Student: The target is a bacterial periplasmic mercury ion-binding protein: MKHLIVAATVFLLSTASAWAGPKNTTLNVSNMTCATCPITVRQALTKVKGVTRAVVDFEKKQATVTFDDAQTNVAALVKATTDAGYPSTVAPADKK

The starting nanobody, numbered sequentially along its chain, is: QVQLQESGGGLVQAGGSLRLSCTTSGFTPGFYADSWFRQAPGEEREFVGEIITGGGITRYADSVKGRFTISRDNAKNTFYLQMNSLKTEDTAVYYCARESGFGYSKNGNPDLPWGQGTQVTVSS

This is the structural model for those sequences.
């Protein structure tokens, strides 16, 4: 084992990203007009690597997603619902 | 007070069938995802399948698709897991769960009031 220093360098890079934690986002999904629509949206979101929880509110036409922002991001979540036939937008949190 | 009670587990030979029941009580009227999970010794709890209240829409894990069927009797506040063509790999403790709305958590939401479950043992 000639290169224990190389292993330490890898650990330093790993620690730089260790503070990332679970994030929540809310997506507006206005095309959920049928009884099965929320299921398709939920399944599309739960297939994204890093998503650990998805809750779809049919009445509000919104999806709330818990995800690991080291593995995915909000743009990927929007793409997932869009590719499933349900275009979405990020709910405007900064208006409040 | 909300309650979920699993029943119907037991010992069955491979190739056999068994029906599990989950009786719900104390829930307000609403939109629920009613699901089955199972946990074998040394494994994480895994999703088996679900039924959505009001629509009868079902979804199953690939490992049980075509062999297991979920149904609901709204008059009895009970949903069922019909298990056919059972295999030894189906041996586990089976749990039922109810989540409000269209909720999903990968290994089952740990904040739910999980019961003791019902043991299913499939012998060869």
């Amino acid at each position: 084992m000639k290169h224990l220093i190389v292993a330490a360098t890898v650990f330093l890079l790993s620690t730089a990203s260790a503070w990332a934690g679970p994030k929540n986002t809310t997506l507006n999904v206005s095309n959920m007009t049928c009884a099965t629509c929320p299921i398709t949206v939920r399944q599309a979101l739960t297939k994204v690597k890093g998503v650990t929880r998805a809750v779809v509110d049919f009445e509000k036409k919104q999806a709330t997603v818990t995800f690991d922002d080291a593995q995915t991001n909000v743009a990927a979540l929007v793409k997932a619902t869009t590719d499933a036939g349900y275009p979405s937008t990020v709910a405007p949190a900064d208006k409040k | 007070q909300v309650q979920l009670q699993e029943s119907g587990g037991g010992l069955v030979q491979a190739g056999g069938s068994l029906r599990l029941s989950c009786t719900t009580s104390g829930f307000t009227p609403g939109f629920y995802a009613d699901s089955w999970f199972r946990q074998a010794p040394g494994e994480e709890r895994e999703f088996v399948g679900e039924i959505i209240t009001g629509g009868g829409i079902t979804r199953y894990a690939d490992s049980v698709k075509g062999r297991f069927t979920i149904s609901r009797d709204n008059a009895k506040n009970t949903f069922y897991l019909q298990m056919n063509s059972l295999k030894t790999e189906d041996t586990a403790v089976y749990y039922c769960a109810r989540e409000s709305g269209f909720g999903y958590s990968k290994n089952g939401n740990p904040d739910l009031p999980w019961g003791q479950g019902t043991q299913v043992t499939v012998s060869s």

All structures and binding outcomes here are computed predictions, unconfirmed by measurement.

If we swap in F102→Y + N109→G, does the binder hold onto the target any differently?

Tutor: Yes, it is predicted to lose hold. In the binder's CDR3 loop, F102 rests against target P38, I39 and V56 and shares a backbone hydrogen bond with V56, while N109 grazes target R53. The variant cannot be placed reliably, so contacts don't explain the loss, and neither change can be blamed alone. The start remains the parent, the design we build on.

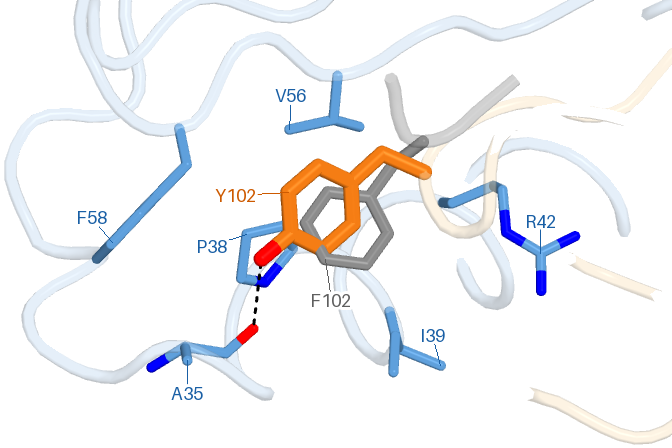
F102→Y near target P38, I39 and V56, with the old side chain gray, the new one orange and target residues blue. Each close-up shows one of several predicted models, with close polar atoms joined by dashes; the discussion ignores those that don't recur across predictions.

Student: Gain, loss or no change from R59→K + G101→V + F102→Y?

Tutor: A predicted loss, so the parent stays. Binder R59, in CDR2, lies near the similarly positive target R42, and G101, in CDR3, has no consistent partner. Again there is no dependable structure to interpret. Both trials include F102→Y, but neither isolates it.

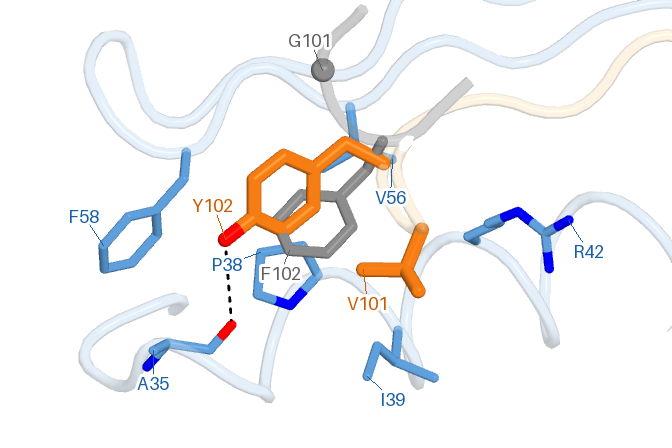
F102→Y and G101→V near target P38, I39, R42 and V56.

Student: Is Y104→W likely to gain or lose affinity?

Tutor: It is predicted to gain a great deal. Tryptophan at this CDR3 position keeps tyrosine's contacts with target R42 and T46 and the backbone hydrogen bond to A54, and also reaches T52. The larger ring probably spans the target's helix and strand more fully. Binder S105 now leans on target R53 instead of hydrogen bonding to it, while binder E99 loses its salt bridge to R53 and G103 its backbone bond to R42. This becomes the parent.

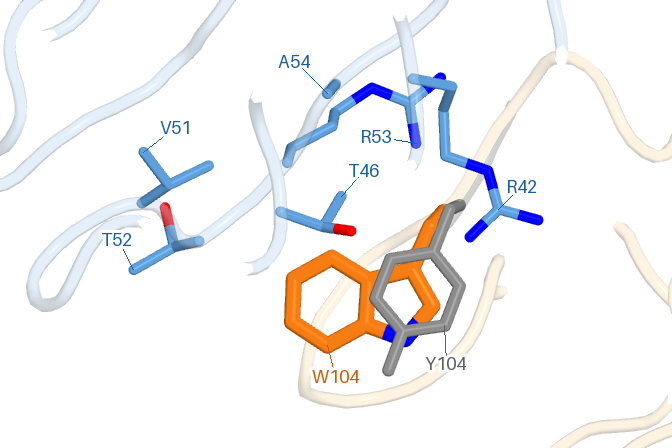
Y104→W among target R42, T46, T52 and A54.

Student: What's the binding outcome of I52→K?

Tutor: A large predicted reduction. Binder I52, in CDR2, makes a hydrophobic contact with I39 on the target helix. Lysine gives that up and puts a positive charge near target R42, which likely repels it. Binder F31, G101 and S105 also lose their respective contacts with target T36, R42 and R53. We keep I52.

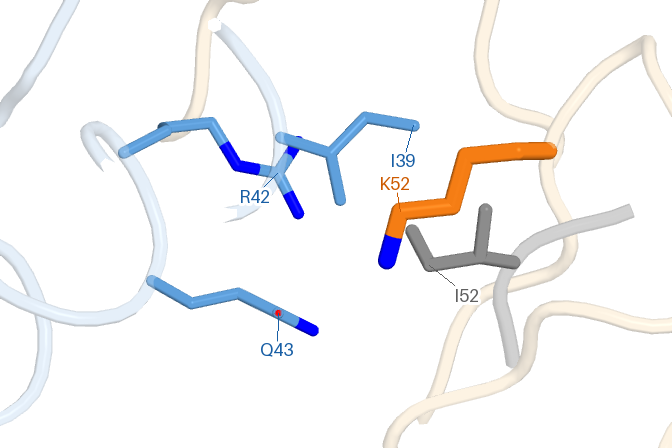
I52→K beside target I39, R42 and Q43.

Student: Up, down or flat: how does I57→V affect binding?

Tutor: Flat, in the prediction. Either side chain at this CDR2 position only brushes target Q43, so trimming a carbon probably removes little of use. The parent is unchanged.

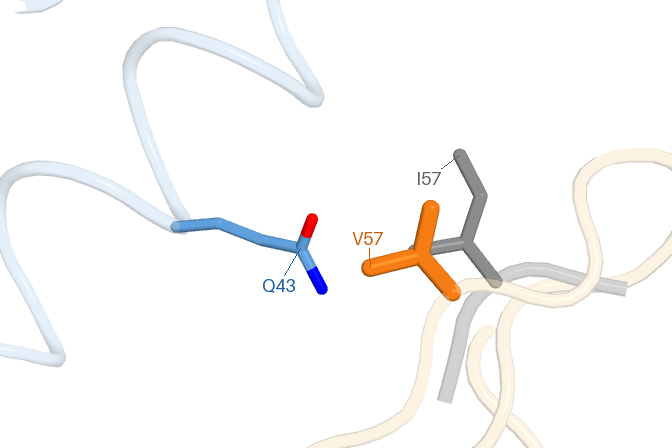
I57→V beside target Q43.

Student: Would W104→R be preferred over the parent for engaging the target?

Tutor: No, the parent is predicted to bind far better and is retained. The variant has no trustworthy placement, so any reason is an inference. It replaces the broad ring covering target R42, T46 and T52 with a flexible, positive side chain, seemingly a poor match for a surface already carrying R42 and R53.

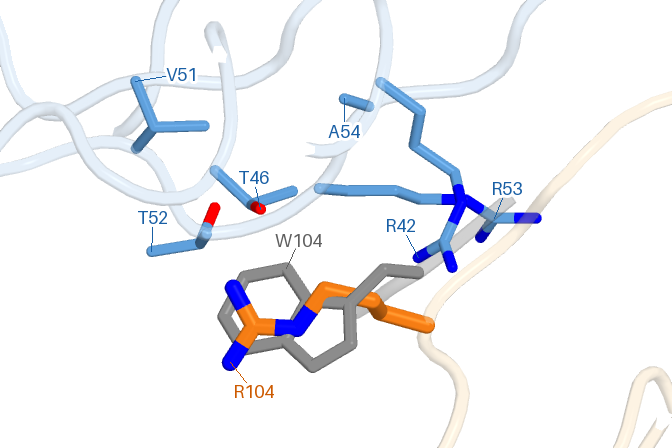
W104→R among target R42, T46, T52 and R53.

Student: With S105→T, does the binder hold on any differently?

Tutor: Not really; modelled binding is about the same. Serine at this CDR3 position sits against target R53, whereas threonine only skims target T52 and R53. Either small polar residue seems acceptable, and S105 stays.

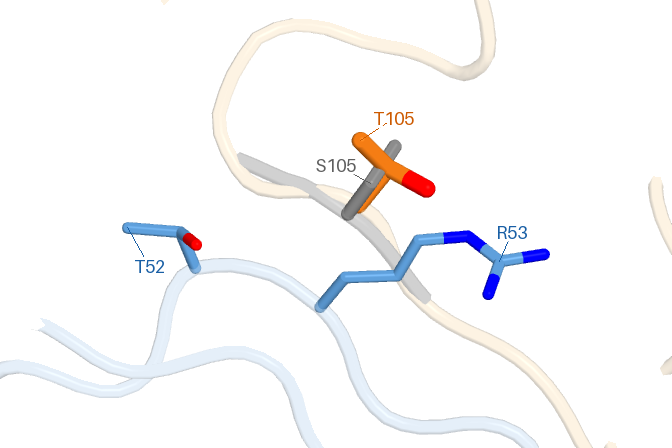
S105→T beside target T52 and R53.

Student: Gain, loss or no change from G101→V + G103→K?

Tutor: A computed loss. Binder V101 keeps the backbone bond to target R42 and adds contact with I39. Binder K103 settles against target V55 and makes a backbone bond to R42, where glycine made only faint contact. However, binder F102 comes away from target I39. Valine may crowd that ring, or lysine may suit the positive surroundings poorly; this trial cannot separate them. Neither change is kept.

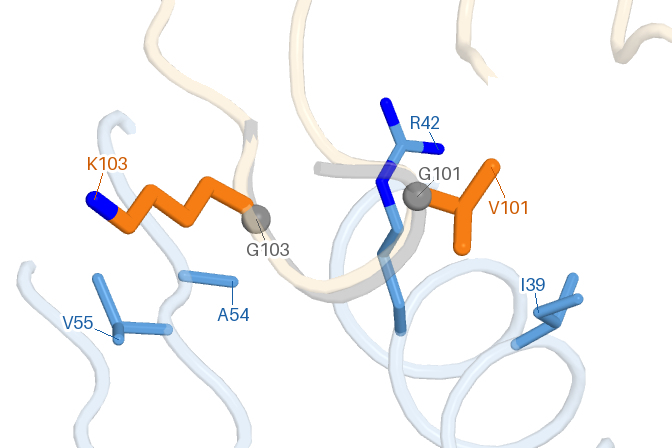
G101→V and G103→K near target I39, R42, A54 and V55.

Student: Is G101→D likely to gain or lose affinity?

Tutor: It is expected to lose a lot. An acid might seem a natural partner for target R42, but aspartate loses glycine's backbone bond to it and finds no lasting contact. New contacts appear from binder R59, W104 and S105 to target T46, V51 and R53 respectively, suggesting that the binder shifts to accommodate the charge. The parent stands.

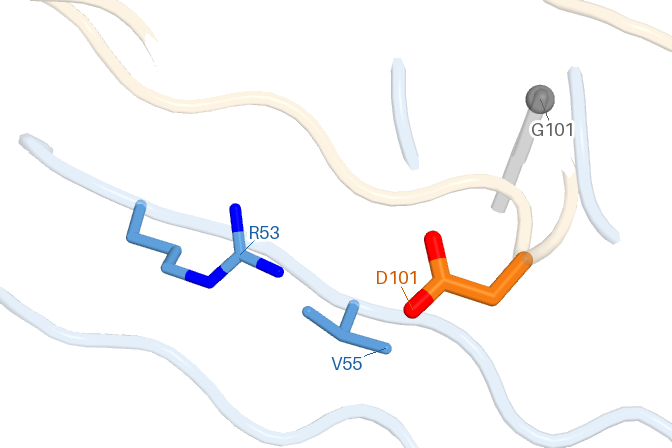
G101→D with target R53 and V55, the old binder overlaid on the new pose.

Student: What's the binding outcome of I52→Y?

Tutor: A large predicted reduction, so I52 stays. Tyrosine still meets target I39 and adds a hydrogen bond to R42, but binder F31, in CDR1, loses its hold on I39. CDR3 also returns to its starting pattern: E99 and S105 bond to target R53, and G103 replaces G101 in bonding to R42. The ring may be too bulky here, and the extra polar bonds apparently don't compensate.

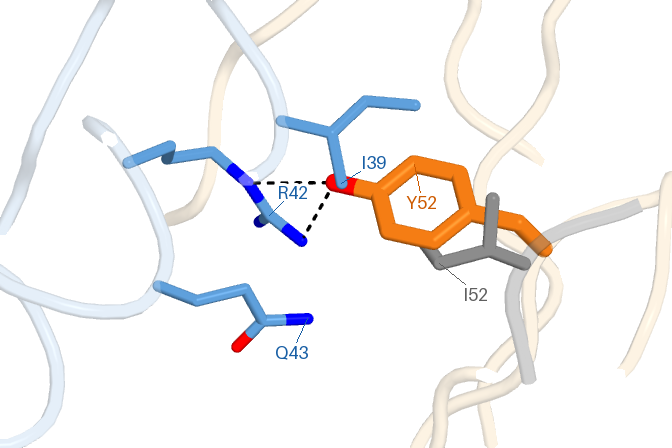
I52→Y beside target I39, R42 and Q43.

Student: Up, down or flat for I57→Y + F102→Y + G103→E?

Tutor: Up, by prediction. Binder Y57 makes fuller contact with target Q43. Y102 retains contact with target P38 and I39 and the backbone bond to V56; it no longer nestles against V56, but gains a hydrogen bond to the backbone of target A35. Binder E103 lies against target V55, and its charge may suit the nearby arginines. No single change can take the credit, and all three enter the new parent.

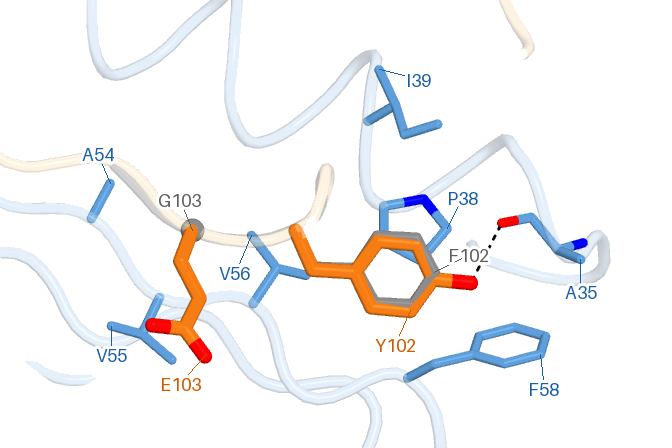
F102→Y and G103→E near target A35, P38, I39, V55 and V56.

Student: Would A33→D be preferred over the parent?

Tutor: No; neither is predicted to bind better. In CDR1, aspartate turns a glancing contact with target R42 into a salt bridge. Binder R59 gains contact with target T46, while F31 loses target A35. The cost of stripping water from the acid may cancel the bridge's benefit. We keep A33.

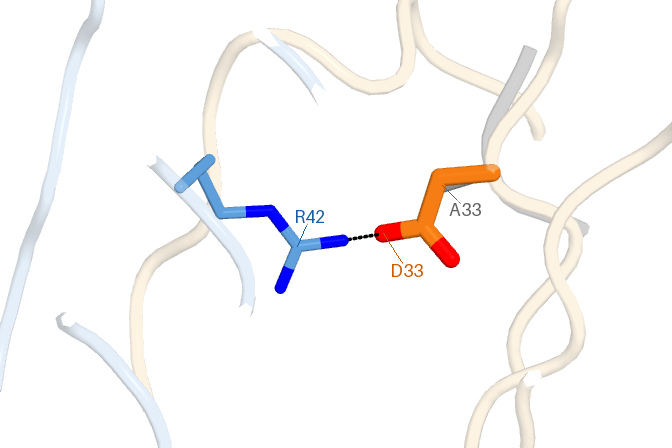
A33→D beside target R42.

Student: If we swap in I52→V + Y102→W, does the hold change?

Tutor: Yes, the predicted hold weakens sharply. The shorter valine hardly reaches target I39. Tryptophan keeps contact with target P38 and the backbone bond to V56, but loses I39 and the bond to A35. Binder F31 also leaves target A35 and T36, although E103 gains a salt bridge to target R53. Poorer coverage of I39 is a plausible cause, and either change could contribute. Both are dropped.

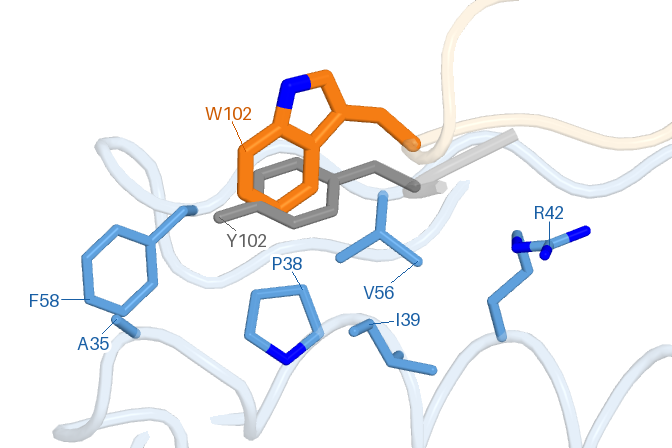
Y102→W near target A35, P38, I39 and V56.

Student: Gain, loss or no change from E103→G + S105→G?

Tutor: A large modelled loss. The side chains resting on target V55 and R53 disappear, and binder F31 loses target A35, though G103 makes a backbone bond to target R42. Two extra glycines may also leave CDR3 floppier and costlier to fix in place. Their separate effects are unknown, and the parent stays.

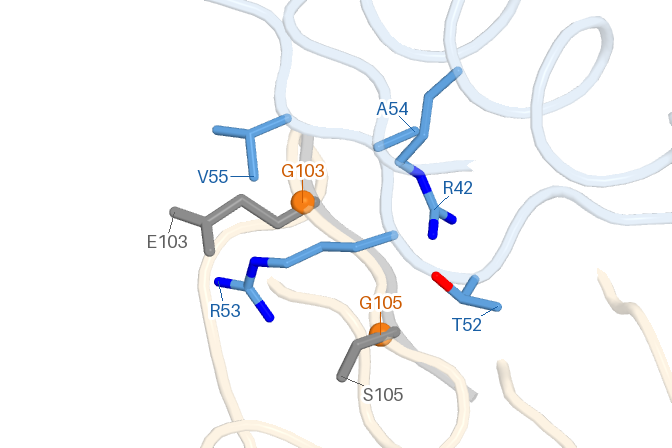
E103→G and S105→G near target R42, T52, R53 and V55.

Student: Is Y57→I + G101→A likely to gain or lose affinity?

Tutor: It is predicted to gain. Binder position 57 returns to isoleucine and only light contact with target Q43. A101 preserves the backbone bond to target R42 and sets its methyl group against I39. Alanine may fill a small space without displacing the neighboring ring, as valine perhaps did, but its effect is not isolated. Both changes pass into the parent.

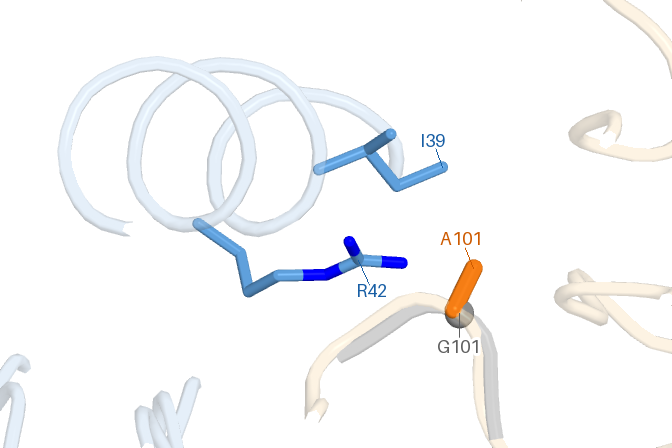
G101→A beside target I39 and R42.

Student: What's the binding outcome of R59→H + Y102→L + K106→T?

Tutor: A predicted reduction. Binder H59 contacts target T46 and K47, in place of an arginine close to target R42. In CDR3, T106 keeps lysine's contact and backbone bond with target T52. L102 still engages target P38, I39 and V56, but lacks tyrosine's hydrogen bond to A35. Binder F31 loses A35 too, while W104 gains target V51. Weaker anchoring around A35 could explain the result, though the three changes are confounded. None is kept.

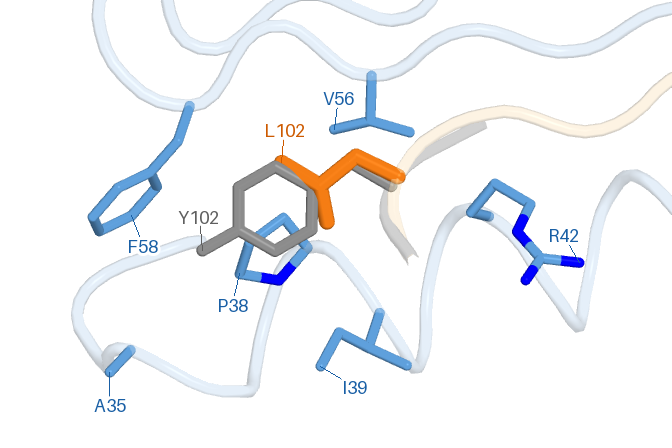
Y102→L near target A35, P38, I39 and V56.

Student: Which design comes out best overall?

Tutor: The current parent, carrying G101→A + F102→Y + G103→E + Y104→W relative to the start. It is predicted to bind far better than the start, with a confidently modelled interface. Its sequence is: QVQLQESGGGLVQAGGSLRLSCTTSGFTPGFYADSWFRQAPGEEREFVGEIITGGGITRYADSVKGRFTISRDNAKNTFYLQMNSLKTEDTAVYYCARESAYEWSKNGNPDLPWGQGTQVTVSS

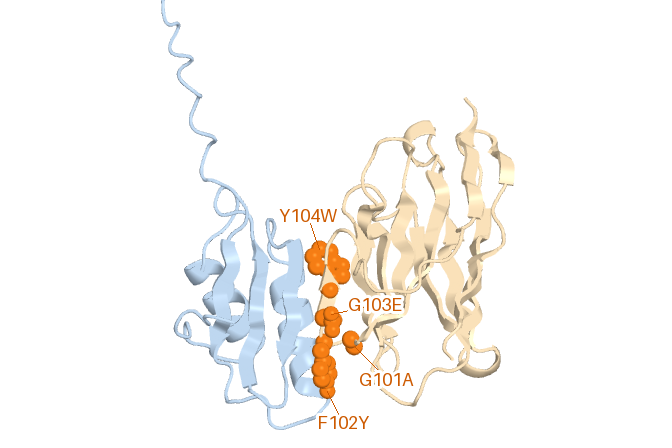
The whole final complex, with the target pale blue, the binder pale orange and side chains that differ from the start as orange spheres.

Student: What does this target want from a binder?

Tutor: The predictions favor a CDR3 that lies along the target strand, with backbone bonds from binder positions 102, 104 and 106 to target V56, A54 and T52, while its side chains cover the neighboring helix. Tryptophan at 104 has the clearest support, since it helps greatly as a lone change.

Around target I39, they favor a snug hydrophobic cluster of binder F31, I52, a small alanine at 101 and tyrosine at 102, which also bonds to target A35. Glutamate at 103 and serine or threonine at 105 suit the strand side, and binder E50 pairs with target R42. Support for A101, Y102 and E103 comes only from combined changes, and Y102 also appears in losing combinations. Binder positions 33 and 57 look more tolerant.

The predictions disfavor lysine or tyrosine at 52, aspartate at 101 and arginine at 104. Combinations that put tryptophan or leucine at 102, valine at 101, or glycine at both 103 and 105 also fare worse. An added salt bridge or hydrogen bond does not by itself promise better predicted binding; preserving the close fit around target I39 and R42 appears to matter more.